# Side-chain preferences of a nanobody against a Vibrio DUF2750 protein

The target was a DUF2750 domain-containing protein from the Vibrio harveyi group. Its site combined strands bearing aromatic, aliphatic and polar side chains with an acidic helical segment and neighbouring loops.

Target sequence: MIHNEQDFRDWLDAQLSEDIPERIIAFNINIYESPFLIEIVGSEEFDLDNEDWACNEDWLPKKRQIEVSESLFGSSWQTAEQTLCQFTKQYVNSCCSISQKALSNKSLSIGFVDGNLNIVKHT

Starting nanobody: QVQLVESGGGLVQPGGSLRLSCAASGFTSDFRRMNWYRQVPGQGLEWVTSIFVDGNTFYADSVKGRFTVSRDNPKSTVSLQMNSLKPEDTGVYYCMAPDRYTRKKEHWGQGTQVTVSS

Computed backbone of the complex, before any changes:
Amino acid sequence: MIHNEQDFRDWLDAQLSEDIPERIIAFNINIYESPFLIEIVGSEEFDLDNEDWACNEDWLPKKRQIEVSESLFGSSWQTAEQTLCQFTKQYVNSCCSISQKALSNKSLSIGFVDGNLNIVKHT
Amino acid sequence: QVQLVESGGGLVQPGGSLRLSCAASGFTSDFRRMNWYRQVPGQGLEWVTSIFVDGNTFYADSVKGRFTVSRDNPKSTVSLQMNSLKPEDTGVYYCMAPDRYTRKKEHWGQGTQVTVSS
């Protein structure tokens, strides 16, 4: 369902437009290789040095997972991670009001569920 | 301590069926997802199917339409119904669940042998 950066931005806007409890201070985007899909979850905790907070599911959007086109996977999981990480960085730096409001004073990460986290934004 | 135990493997002729089970113990809550993998002779470990806590299921193209994954939450088990079995389905089948609280930690069963041979 996500074929390009615009689809990714539209997806994040939709997720972050839901009512999110104020106690949520961090978000993590999980990437699954098999099948290739992504999801975002919210956490009441954040820690730069210990990635276990990313296992928290203190907030979940109504529609949790979305499939990502295999064309975005590229030649390797490393390429797929770099692409999605770049999309996430561009989203955070955008002038979109939803992004600015939902992510104000909050942390955001992205990574494969079996890999390291990429911290895109932190407080 | 989380433990996963597979059962239900065996020898079957092509076109036959088997039902595997993965019994989970030591979880304080439902696992987030459960996965089936297989080790096919002469090949690496291959993802077969996943079932998420919300009931969403996903299948590798090689098994889609032939295999069905399901869970029985009261029994803390996940089952894999394998129909229309082919010789290329031969292998050791493992269930795997990610740890609920520790990132990059996985729990694996010991595996169950499936042999499809005429």

Residues were numbered sequentially along each chain, without an antibody numbering scheme. At each step, substitutions were made in the parent sequence, meaning the best binder up to that point. All structures and binding effects were computational estimates and would need testing by experiment.

## The CDR loops across the site

Step 1 introduced R33D+D54A. In the binder, R33 of CDR1 had rested against target Y32, while D54 of CDR2 had only grazed target Q65. With these substitutions in place, the binder was predicted to fall far short of the parent sequence, which was retained. No reliable binding arrangement emerged. A short carboxylate may have been a poor partner for the tyrosine ring, although D54A could also have contributed.

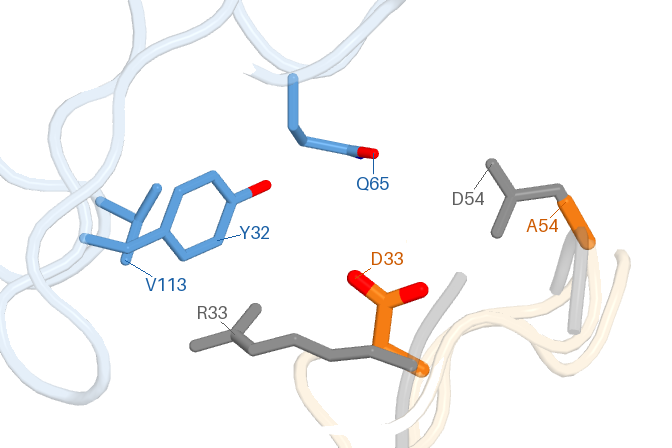
R33D+D54A, laid onto the earlier pose near target Y32, Q65 and V113, with old side chains gray, new ones orange and target residues blue. Dashes in these pictures mark polar contacts in a single prediction; the description keeps to bonds found in a majority of the models.

Step 2 tested R32Y+T102K. Binder R32 had formed a salt bridge with target E57, and T102 in CDR3 had lightly touched target D52 and C55. The model rated the interface about as strong as before, and the parent sequence stayed. Binder Y32 found no stable partner, whereas K102 paired with target D52, so the new salt bridge may have offset the lost one.

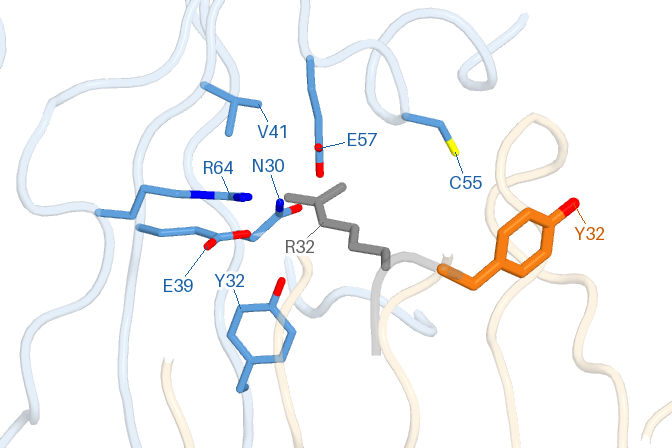
R32Y in the binder, with target E39, E57 and R64.

Step 3 combined F58Y+K104G. Binder F58 had lain against target P35 and L37. K104 had formed a salt bridge with target E51, contacted D114 and G115, and hydrogen-bonded to N116. Next to the parent sequence, this variant was predicted to bind better, and it became the new parent. Y58 kept the hydrophobic contacts and also reached target E67, while G104 merely brushed target V113. The lysine's polar contacts may not have repaid the cost of shedding water, or the tyrosine may have outweighed their loss.

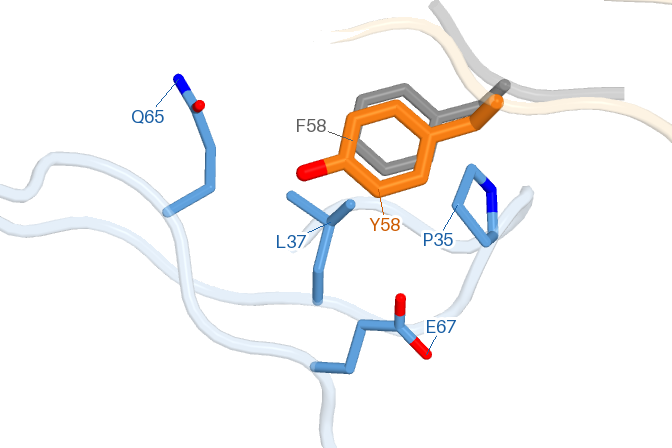
F58Y, with target P35, L37, Q65 and E67.

Step 4 made R32S+E106Y. Binder R32 had paired with target E57 while lying near the like-charged R64, and binder E106 had sat close to the similarly acidic target D114. With both in place, the binder underperformed the parent sequence in the prediction and was set aside. S32 scarcely reached E57 or R64, and Y106 leaned on D114. Relieving charge repulsion apparently did not compensate for the lost salt bridge, though the tyrosine may have carried its own cost.

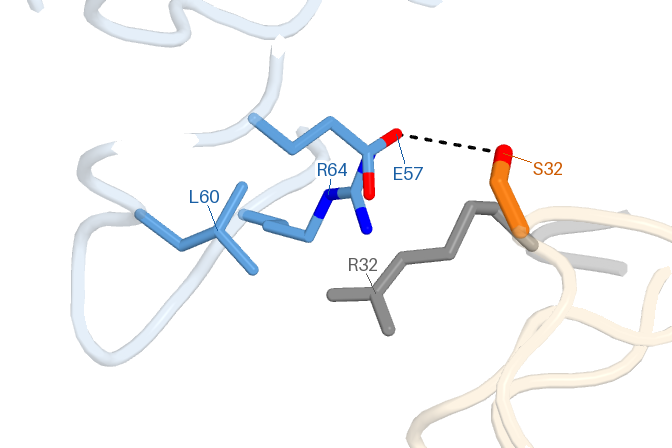
R32S, with target E57, L60 and R64.

## The acidic helix and the hydrophobic patch

Step 5 introduced Y101R+R103K in CDR3. Binder Y101 had made marginal contact with target D52 and C55. R103 had packed against target E51, C55 and L117, formed a salt bridge with E51, and hydrogen-bonded to the backbones of F112 and G115, while its own backbone bonded to D52. The model indicated a greatly weakened interface, and the pair was discarded. The variant could not be placed with confidence. Lysine keeps the charge but lacks arginine's broad hydrogen-bonding group, a plausible cause that could not be separated from Y101R.

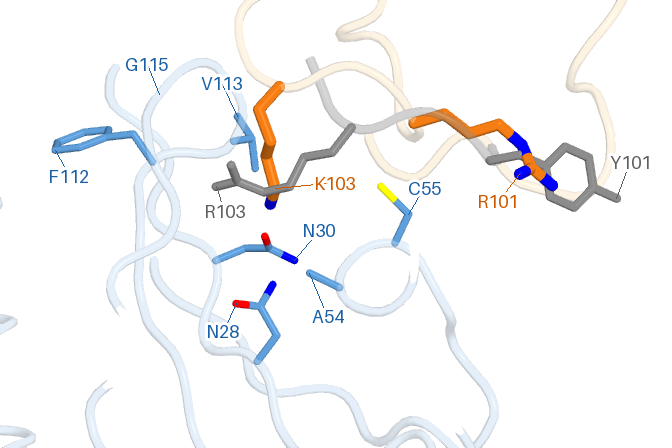
Y101R+R103K, with target C55, F112, V113 and G115.

Step 6 tested S50N+Y58H in CDR2. Binder S50 had just reached target S34, and Y58 had covered target P35, L37 and E67. The variant was expected to bind far worse than the parent sequence and was not kept. Its position on the target was unresolved. The smaller, more polar histidine may have covered the patch poorly, or asparagine may have crowded S34.

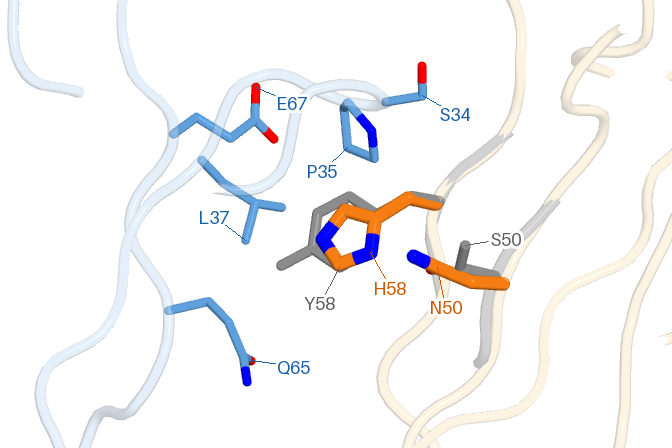
S50N+Y58H, laid onto the earlier pose near target S34, P35, L37 and E67.

Step 7 paired D54H+Y58S. Binder D54 had skimmed target R64 and Q65, while Y58 had occupied the patch around target P35 and L37. With these changes, predicted binding fell far below that of the parent sequence, which remained. No dependable complex was obtained. Serine probably left the hydrophobic surface uncovered, although losing an acid near R64 could also have mattered.

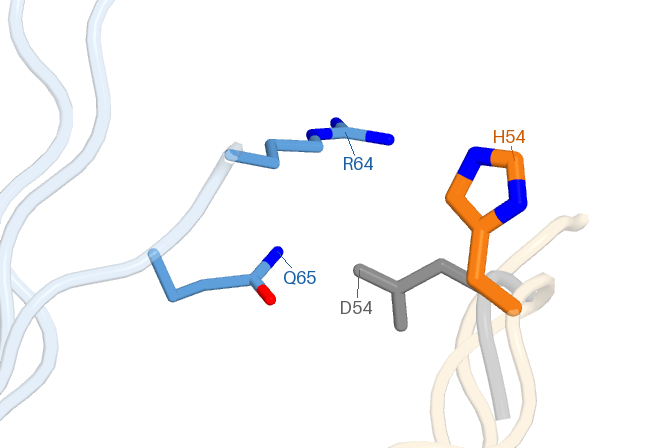
D54H, laid onto the earlier pose near target R64 and Q65.

Step 8 made Y58A+E106Y, replacing the binder's ring over target P35, L37 and E67 and its acid near target D114. According to the model, the interface weakened severely, and the variant was dropped. It had no well-defined binding geometry. Because E106Y had accompanied a milder loss in step 4, removal of the ring was the likelier cause.

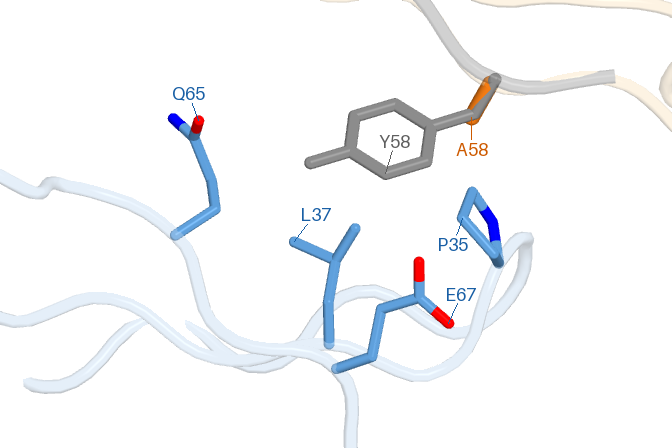
Y58A, laid onto the earlier pose near target P35, L37 and E67.

Step 9 introduced D54E+Y58R. Binder D54 had lain at the edge of target R64 and Q65, and Y58 against target P35, L37 and E67. Beside the parent sequence, this variant was predicted to bind far worse, and it was rejected. The binder adopted a different pose, in which R58 contacted target D49, formed a salt bridge with E51 and bonded to the L117 backbone, while binder E54 approached the like-charged target E81. Arginine perhaps suited the acidic region more than the hydrophobic patch, to the detriment of the original arrangement.

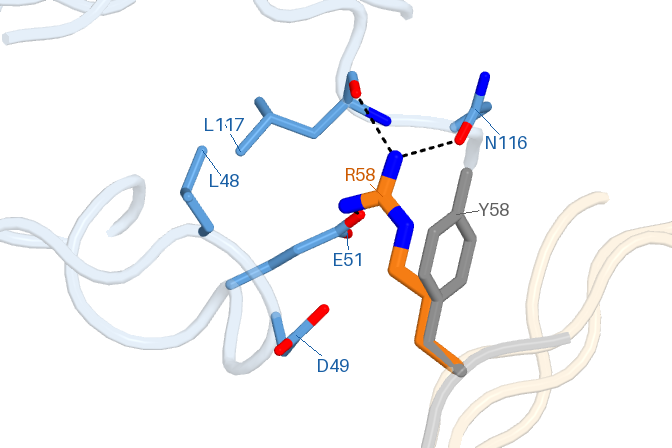
Y58R, with the old binder laid onto the new pose near target D49, E51 and L117.

Step 10 tested T102V+R103Q. Binder T102 had grazed target D52 and C55, and R103 had held its salt bridge to target E51 amid packing and backbone hydrogen bonds. With this pair in place, the modelled binder greatly underperformed the parent sequence and was not carried forward. V102 remained peripheral. Q103 preserved the hydrogen bonds but lost the salt bridge and the packing against C55. Contacts gained by binder R33, F52 and E106 did not make up the difference. A positive charge beside E51 therefore seemed valuable, although valine may have shared the blame.

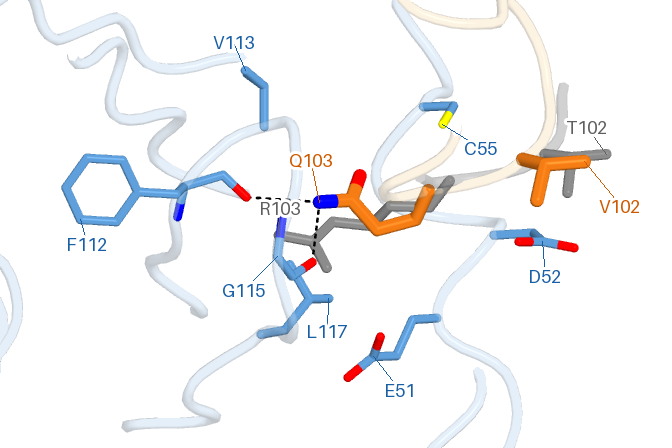
T102V+R103Q, with target E51, D52, C55, F112, G115 and L117.

## The strand face and its bordering loops

Step 11 combined R33I+N56D. Binder R33 had lain on target Y32, and N56 had hydrogen-bonded to target Q65. The model indicated a stronger interface, and the variant became the parent sequence. I33 maintained the contact with Y32, and D56 kept the hydrogen bond while adding a salt bridge to target K63. Binder F52 also gained packing against target L37, as did binder R100 against target E57. Position 33 thus appeared to need nonpolar surface more than charge, consistent with step 1, while the new acid plausibly complemented the lysine.

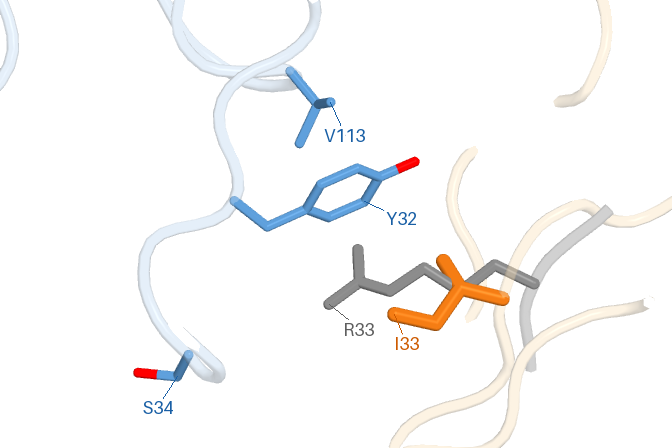
R33I, with target Y32, S34 and V113.

Step 12 made F52M+V53P. Binder F52 had contacted target Y32, L37 and Q65, whereas V53 had hardly touched target R64. Next to the parent sequence, the variant was predicted to bind better, and it took over as parent. M52 packed only against Q65, P53 stayed marginal, and binder R32 lost a salt bridge it had formed with target E39. These contacts did not explain the gain, though proline may have stiffened CDR2 in a useful shape.

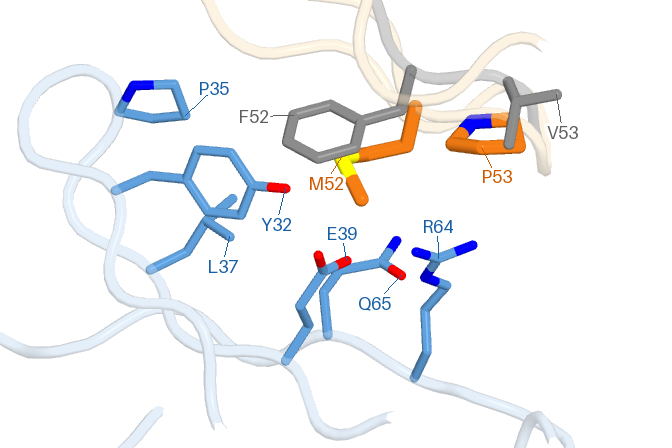
F52M+V53P, with target Y32, L37, R64 and Q65.

Step 13 introduced D56N+T102V. Binder D56 had engaged target K63 and Q65, and T102 had brushed target D52 and C55. With these substitutions, the binder was computed to trail the parent sequence by a wide margin, so neither was kept. N56 lost the salt bridge and scarcely met Q65, and a salt bridge that binder D54 had developed with K63 also vanished. Since V102 made the same slight contacts as threonine, disruption around K63 was the more visible explanation, but T102V had also been present in the poor variant of step 10.

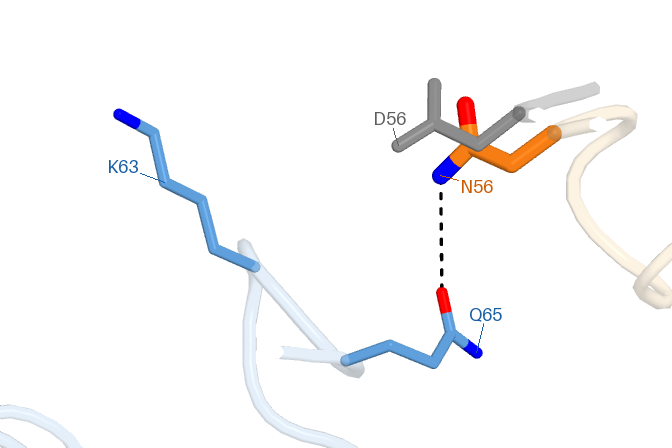
D56N, with target K63 and Q65.

Step 14 tested D56N+R103Y, altering the binder's partner for target K63 and Q65 together with its arginine at target E51. The model reported a much weaker interface, and the parent sequence stood. Y103 packed against target E51, A54, C55, N116 and L117 and hydrogen-bonded to D52, G111 and F112, but offered no charge. N56 only grazed Q65, binder D54 lost its bonds to K63 and Q65, and binder R32 lost its salt bridge to target E57. Broader packing, even with new contacts from binder S50 and P98, apparently could not replace these charge pairs.

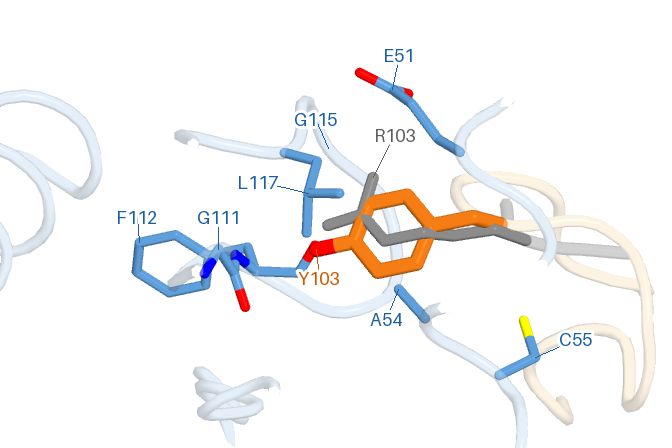
R103Y, with target E51, A54, C55, G111, F112 and L117.

Step 15 restored the starting phenylalanines through M52F+Y58F. Binder M52 had rested on target Q65, and Y58 on target P35, L37 and E67. Compared with the parent sequence, the variant was expected to bind worse, and it was set aside. F52 regained target Y32 and L37, and F58 touched the same residues as tyrosine, so the contacts left the loss unexplained. Methionine's flexibility or the tyrosine hydroxyl may have helped, in agreement with steps 12 and 3.

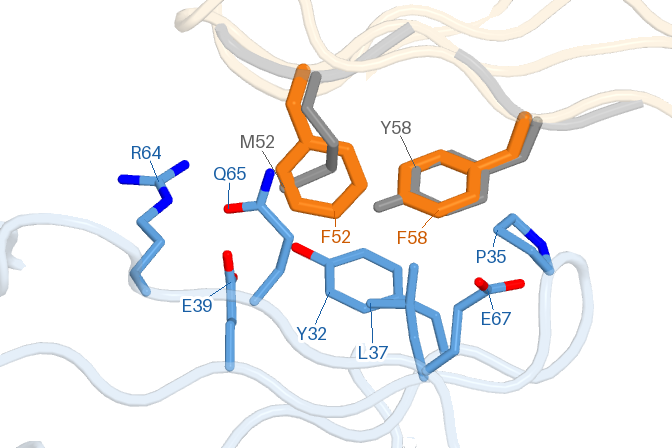
M52F+Y58F, with target Y32, P35, L37, Q65 and E67.

Step 16 made M52L+G104R. Binder M52 had contacted target Q65, and G104 had barely reached target V113 and D114. With the pair in place, the binder was predicted to perform far below the parent sequence, which was retained. L52 added contact with target L37, and R104 formed a salt bridge with target E51 while engaging D114, G115 and N116. Binder R32 regained its bridge to target E39, but binder D54 lost its hydrogen bond to Q65. As in step 3, the design with glycine was preferred despite sparser contacts, perhaps because it left room for the neighbouring R103, although branched leucine could equally have disturbed CDR2.

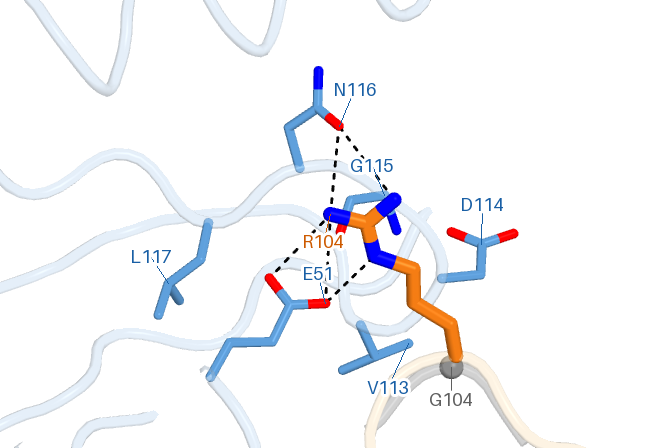
G104R, with target E51, D114, G115 and N116.

## The interface as a whole

The best design was the one produced in step 12, carrying R33I+F52M+V53P+N56D+F58Y+K104G. It was predicted to bind far better than the starting nanobody, and its interface was modelled with confidence.

Final sequence: QVQLVESGGGLVQPGGSLRLSCAASGFTSDFRIMNWYRQVPGQGLEWVTSIMPDGDTYYADSVKGRFTVSRDNPKSTVSLQMNSLKPEDTGVYYCMAPDRYTRGKEHWGQGTQVTVSS

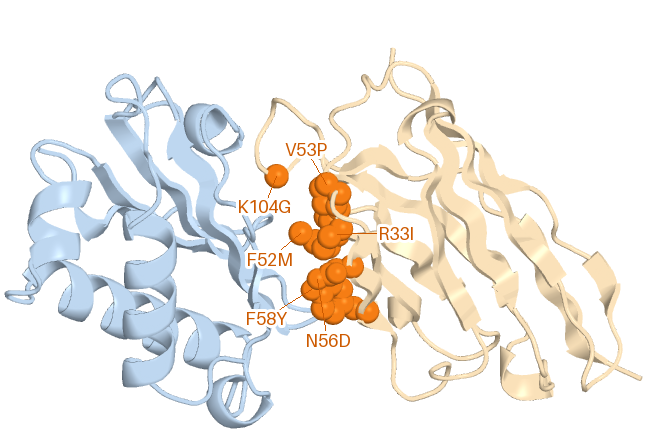
The final complex, with the target pale blue, the binder pale orange and side chains that differ from the start as orange spheres.

Because substitutions always came in pairs, the preferences at individual positions remained inferences. The predictions favored arginine at binder position 103, where it joined a salt bridge to target E51 with packing and backbone hydrogen bonds. They also favored a large aromatic residue at 58, preferably tyrosine, over target P35 and L37, beside the unchanged framework residue W47. Aspartates at binder positions 54 and 56 complemented target K63 and Q65. Around these anchors, the preferred binder placed isoleucine at 33 against target Y32, kept R32 opposite target E57, and carried methionine at 52, proline at 53 and glycine at 104.

The predictions disfavored variants with small, strongly polar or charged residues at 58, a neutral amide at 56, aspartate at 33, or lysine, glutamine or tyrosine at 103. Designs with long basic side chains at 104, or with phenylalanine or leucine at 52, also fared worse despite touching more of the target, so added contacts alone were a poor guide to predicted binding.